# Fitting a minibinder to a plant Gnk2-homologous domain

How do you grip a surface that is greasy and charged at once? On the Gnk2-homologous domain of Arabidopsis thaliana cysteine-rich repeat secretory protein 26, methionines and aromatic rings lie among arginines and acidic residues. A partner has to cover the former without stranding the latter away from water.

Here, variants of a 70-residue minibinder were each compared with the running best, and only improvements were carried forward. All structures and binding outcomes were computer predictions, not measurements.

Target: YKRMFYMQNPTNVTNDPKRFEDKRRDLLHKLMLEATKDSKENGAKGLLYAVGEMRIGRNKMYAMVQCTQDLWQTGCHVCLEWITQMKYGEFFYRKPGGRVCGRSCSFRYELYPF

Starting binder: SSPETRRKWSRNFAITLPYMRRVRAIDEAGSPDAEAGLLRVLKDFLRASAEANGDAPSRAALGYRITEVV

Computed backbone of the complex, before any changes:
């Protein structure tokens, strides 16, 4: 997780940016947990990805989280927690879309299905 | 979500993995020239993602600001 690139939509949401940030963090956190839980396909390794959507007012947010397949659940969880909750929150404040691309994990969210 | 949305997510998932590997390779190389090549790779990634989704290139490729965090 040393070298990371973030890509942000240059526009801003205009209505209730704090609520928007809370919803984004909520969705990404939920997907992080889903990507790193035990699964029927992979057992204790987990799927190492998750996708989902969440309604925010008149919009719907779509998101995806992903780790490289060489990680295990713990490594993926640490990487995703770093990029979704710890390091990059201020970079996506009031942004309707964004992505982080690292060596071992990535996320994306948009207000349109991608 | 619709089956079409799930197919888009599957394509985006598959496209993103090779891209993360390219970022890792450039980061491990550590060469001064690697940074310029990385910016080109990231712009191509944004464009490829937009094409896979059927989005207009301007929505995905134009306007997004790319910032490195070390």
């Amino acid at each position: 997780y040393k070298r990371m690139f973030y890509m942000q939509n240059p526009t801003n949401v205009t209505n209730d940016p704090k609520r928007f940030e809370d919803k984004r963090r909520d969705l990404l956190h939920k997907l992080m947990l889903e990507a790193t839980k035990d699964s029927k396909e992979n057992g204790a390794k987990g799927l190492l990805y998750a996708v989902g959507e969440m309604r925010i007012g008149r919009n719907k947010m779509y998101a995806m989280v992903q780790c490289t397949q060489d990680l295990w659940q713990t490594g993926c969880h640490v990487c995703l927690e770093w990029i979704t909750q710890m390091k990059y929150g201020e970079f996506f404040y009031r942004k309707p879309g964004g992505r982080v691309c690292g060596r071992s994990c990535s996320f994306r969210y948009e207000l349109y299905p991608f | 979500s619709s089956p079409e949305t799930r197919r888009k997510w599957s394509r985006n998932f598959a496209i993103t993995l090779p891209y993360m590997r390219r970022v890792r390779a450039i980061d491990e190389a550590g060469s001064p020239d690697a940074e310029a090549g990385l910016l080109r790779v990231l712009k191509d990634f944004l464009r490829a993602s937009a094409e896979a989704n059927g989005d207009a290139p301007s929505r995905a490729a134009l306007g997004y600001r790319i910032t490195e965090v070390v």

## Round 1: aspartate 55 to methionine

The binder's Asp55 sat in a loop, just grazing target Tyr112. Predicted affinity for the methionine variant went down. No reliable pose emerged, and so faint an original contact did not explain the loss.

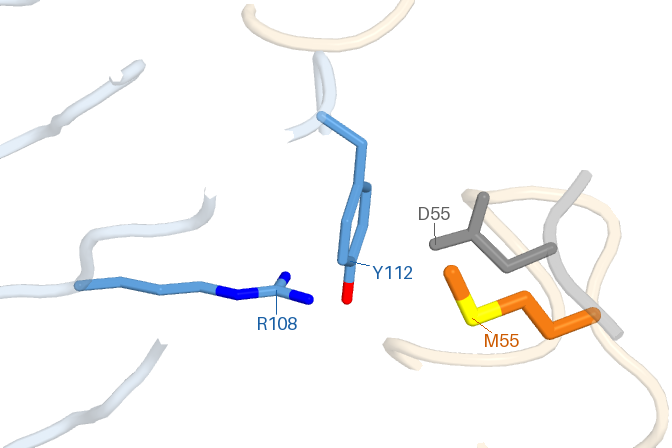
Aspartate 55 (gray) to methionine (orange), with target Arg108 and Tyr112 in blue. Only one of the repeated predictions is pictured each time, with dashes for its possible hydrogen bonds; some don't hold up in repeat predictions, and the text doesn't count them.

## Round 2: tyrosine 64 to glutamate

From a binder loop, Tyr64 lay along target residues Met7 to Pro10 and hydrogen-bonded to target Glu110. Glutamate was predicted to weaken binding. Its placement was uncertain, but it probably gave up the ring's packing while bringing two negative charges together.

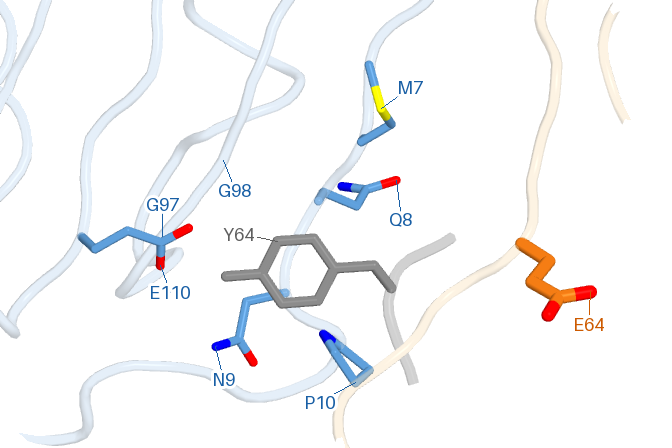
Tyrosine 64 to glutamate, overlaid on the earlier pose, with target Met7 to Pro10 and Glu110.

## Round 3: asparagine 12 to serine

Asn12, in the binder's first helix, touched target Met64 and hydrogen-bonded to target Arg108 and the Phe114 backbone. With serine, modelled binding came out far stronger, making this the running best.

Ser12 kept the Met64 and Phe114 contacts but let go of Arg108. Nearby, binder Thr5 and Lys8 gained contacts with target Tyr62 and Pro113, respectively, so the smaller side chain may have let the helix settle better.

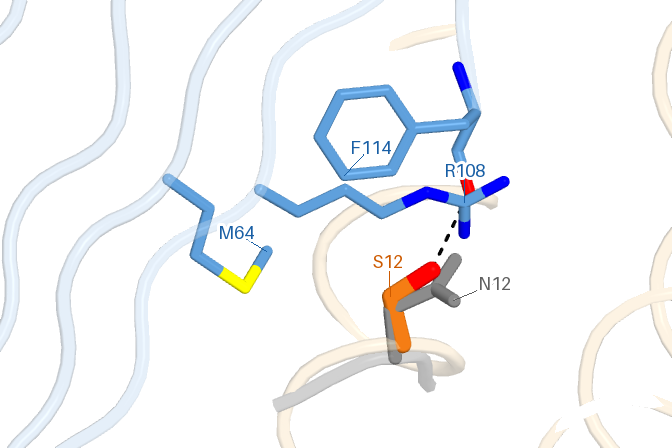
Asparagine 12 to serine, with target Met64, Arg108 and Phe114.

## Round 4: tryptophan 9 to phenylalanine, glutamate 68 to proline

The binder's first-helix Trp9 nestled against target Val51, Gly52, Tyr62, Met64 and Phe114. Glu68, in the binder's strand, formed a salt bridge with target Arg3 and touched Phe5. Predicted affinity for the double variant fell sharply. It had no dependable pose. A smaller ring might have underfilled the tryptophan's site, but this round could not separate the substitutions.

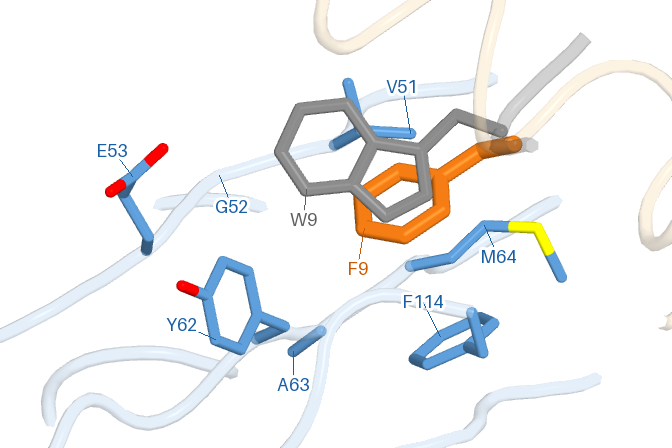
Tryptophan 9 to phenylalanine, with target Val51, Gly52, Tyr62, Met64 and Phe114.

## Round 5: valine 70 to tryptophan

Val70, the binder's last residue, made no lasting contact with the target. Tryptophan was predicted to weaken binding greatly. The complex could not be modelled with confidence, and the contacts offered no explanation.

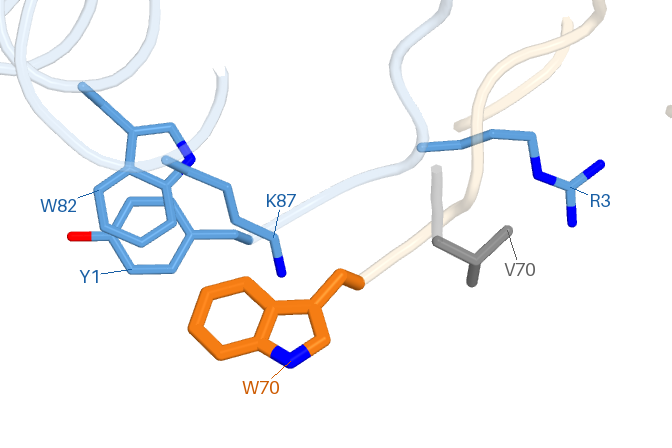
Valine 70 to tryptophan, overlaid on the earlier pose, with target Tyr1, Arg3, Trp82 and Lys87.

## Round 6: serine 49 to tyrosine

Ser49, in the binder's second helix, hydrogen-bonded to target Arg99. With tyrosine, computed binding came out far weaker than for the running best. No trustworthy pose resulted. Both residues carry a hydroxyl, but tyrosine holds it much farther out, on a ring that may not have fitted.

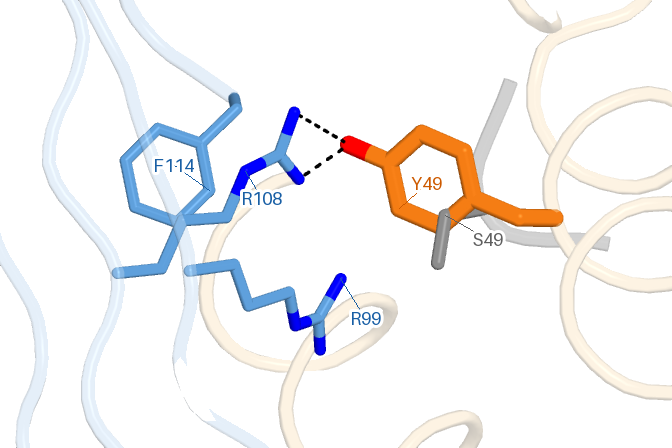
Serine 49 to tyrosine, with target Arg99, Arg108 and Phe114.

## Round 7: alanine 61 to glutamate

Ala61, in the binder's third helix, only brushed target Tyr112. Predicted affinity for the glutamate variant probably went down. Glu61 formed salt bridges with target Arg99 and Arg108 but also approached the target's Glu110. That repulsion, plus the cost of stripping water from a charge, may have outweighed the bridges.

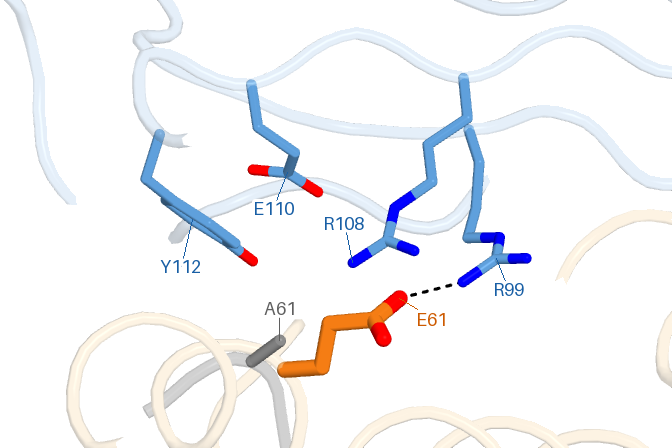
Alanine 61 to glutamate, with target Arg99, Arg108, Glu110 and Tyr112.

## Round 8: glutamate 28 to asparagine, leucine 42 to methionine

The binder's first-helix Glu28 formed a salt bridge with target Arg103, while its second-helix Leu42 rested on target Phe5 and Met7. Together, the substitutions were predicted to weaken binding.

Asn28 offered Arg103 only a hydrogen bond, Met42 touched only Phe5, and binder Ser12 lost its bond to target Phe114. The missing charge was a plausible cause, though neither substitution was tested alone.

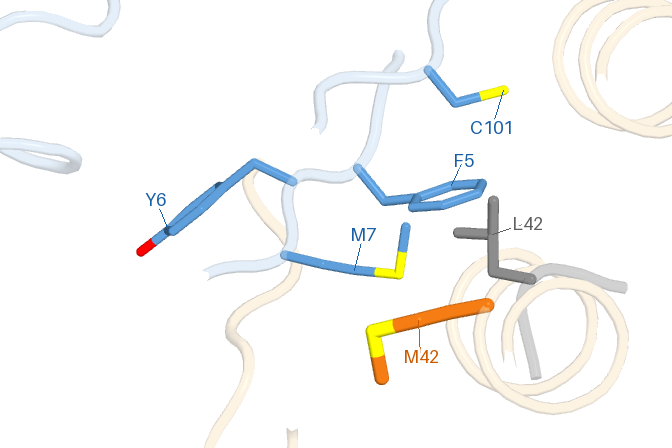
Leucine 42 to methionine, with target Phe5, Tyr6, Met7 and Cys101.

## Round 9: phenylalanine 13 to asparagine

Phe13, in the binder's first helix, pressed against target Tyr49, Met64 and Gln66, with a backbone hydrogen bond to the last. With asparagine, modelled binding came out weaker than for the running best. Asn13 hydrogen-bonded to Gln66 but lost the packing, suggesting that this patch needed nonpolar cover.

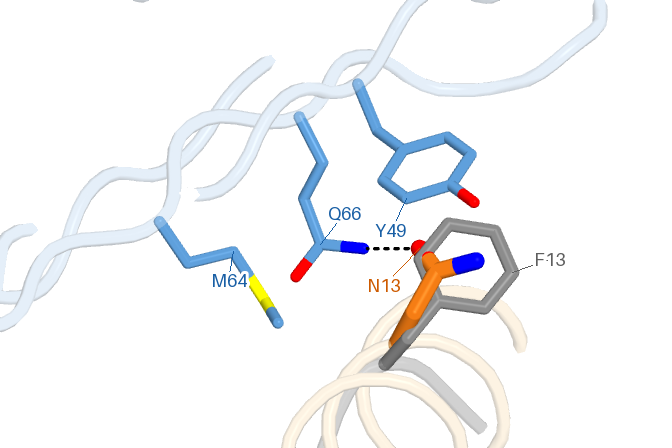
Phenylalanine 13 to asparagine, with target Tyr49, Met64 and Gln66.

## Round 10: aspartate 27 to asparagine, glutamate 28 to histidine

These neighbors in the binder's first helix both formed salt bridges with target Arg103. Predicted affinity for the double variant dropped steeply. No convincing pose remained, but removing both acids probably left the arginine without a countercharge from the binder.

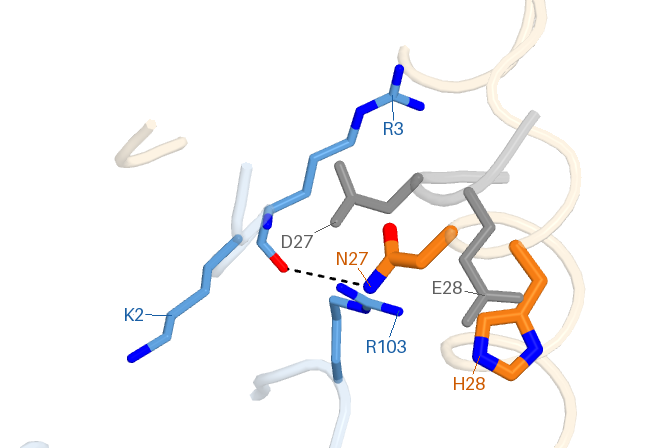
Aspartate 27 to asparagine and glutamate 28 to histidine, with target Lys2, Arg3 and Arg103.

## Round 11: lysine 8 to tyrosine

The binder's first-helix Lys8 leaned on target Pro113 and Phe114. Tyrosine was predicted to weaken binding severely. The pose was unresolved; perhaps a rigid ring could not follow this loop as a flexible chain had.

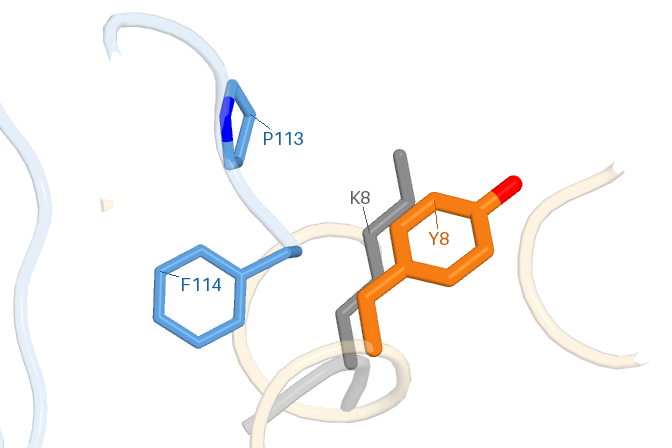
Lysine 8 to tyrosine, with target Pro113 and Phe114.

## Round 12: asparagine 53 to tyrosine

Asn53, in the binder's second helix, hydrogen-bonded to the backbone of target Phe114. With tyrosine, computed binding came out much weaker than for the running best. The variant could not be placed reliably, so crowding near Phe114 was only a possible reason.

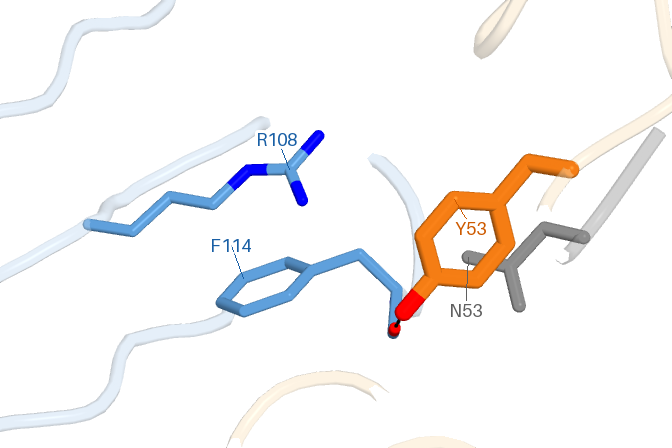
Asparagine 53 to tyrosine, with target Arg108 and Phe114.

## Round 13: phenylalanine 13 to leucine, leucine 42 to alanine

Binder Phe13 still covered target Tyr49, Met64 and Gln66, and binder Leu42 still met target Phe5 and Met7. The pair was predicted to strengthen binding, and both substitutions joined the running best.

Unlike asparagine, nonpolar Leu13 preserved the phenylalanine's contacts. Ala42 kept only Phe5, while binder Val23 gained target Phe5 and Gly102. Smaller side chains may have let the helices reseat, but neither substitution could take the credit alone.

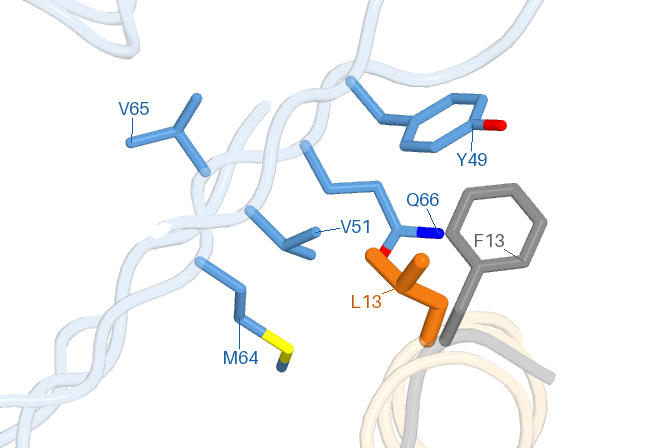
Phenylalanine 13 to leucine, with target Tyr49, Val51, Met64 and Gln66.

## Round 14: glutamate 68 to proline

In the new running best, the strand residue Glu68 no longer held a steady target contact. Predicted affinity for the proline variant went up, and it was carried forward.

Pro68 only skimmed target Met4 and Phe5, but binder Thr67 regained a backbone hydrogen bond with target Tyr6. Proline's restricted backbone may have steadied the strand pairing. This pointed to the loss of Trp9 as the problem in round 4, although the surrounding sequence had since changed.

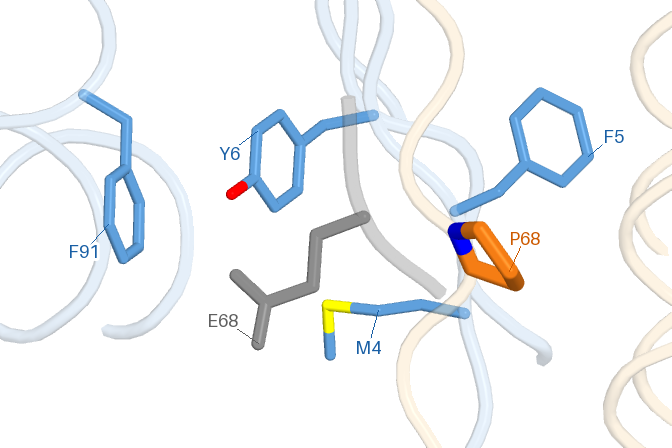
Glutamate 68 to proline, with target Met4, Phe5, Tyr6 and Phe91.

## Round 15: arginine 24 to lysine

The binder's first-helix Arg24 formed a salt bridge with target Asp70 and hydrogen-bonded to target Thr68, Ser104 and the Arg103 backbone. With lysine, modelled binding came out about equal to the running best, so arginine stayed.

Lys24 lost those bonds and, like arginine, lay against the positively charged Arg103. The network may have earned little more than it cost in displaced water.

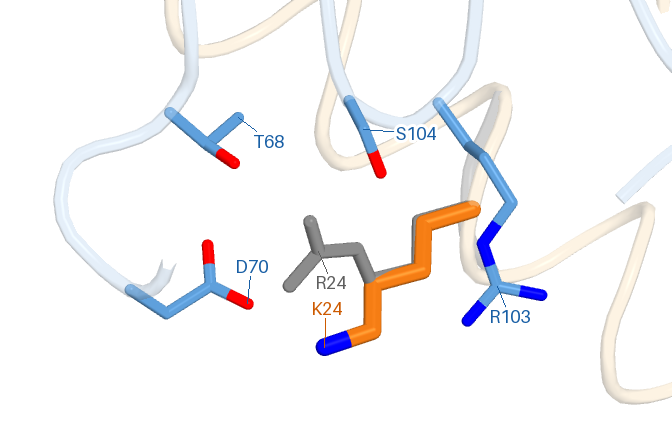
Arginine 24 to lysine, with target Thr68, Asp70, Arg103 and Ser104.

## Round 16: phenylalanine 45 to tryptophan, isoleucine 66 to phenylalanine

The binder's second-helix Phe45 contacted target Phe5, Met7 and Arg99, while its strand residue Ile66 lightly touched target Tyr6 and Met7. The pair was predicted to weaken binding. Trp45 kept those partners and added target Cys101, and Phe66 reached target Phe5. The added contacts did not explain the decline or show which substitution caused it.

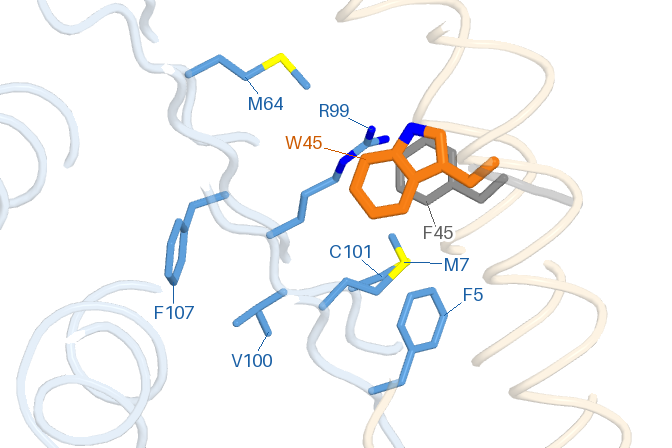
Phenylalanine 45 to tryptophan, with target Phe5, Met7, Arg99 and Cys101.

## The final design

The overall best carried asparagine 12 to serine, phenylalanine 13 to leucine, leucine 42 to alanine and glutamate 68 to proline. Its interface was modelled confidently, and its predicted binding was far stronger than the starting binder's.

Final binder: SSPETRRKWSRSLAITLPYMRRVRAIDEAGSPDAEAGLLRVAKDFLRASAEANGDAPSRAALGYRITPVV

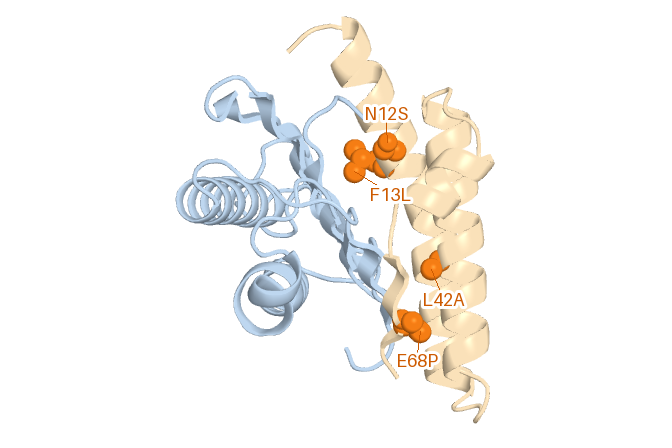
The final complex, with the target pale blue, the binder pale orange and the substituted side chains as orange spheres.

## What this target wanted

Along the binder's first helix, the predictions favored tryptophan at 9, a small polar serine at 12 and a nonpolar residue at 13, together covering the target around Val51, Met64 and Phe114. They also favored a flexible lysine at binder position 8 and acids at 27 and 28, facing target Arg103.

Elsewhere, the preferred binder covered target Phe5 and Met7 with Phe45, accepted alanine at 42, and hydrogen-bonded through Ser49 and Tyr64 to target Arg99 and Glu110, respectively. Binder residues 65, 67 and 69 paired backbone to backbone with the target's strand, with proline favored at binder position 68.

The predictions argued against bulky rings at binder positions 8, 49, 53 and 70, methionine at 55, and acids near target Glu110, at binder position 64 and probably 61. They tended to reward a comfortable fit over extra bulk or added salt bridges.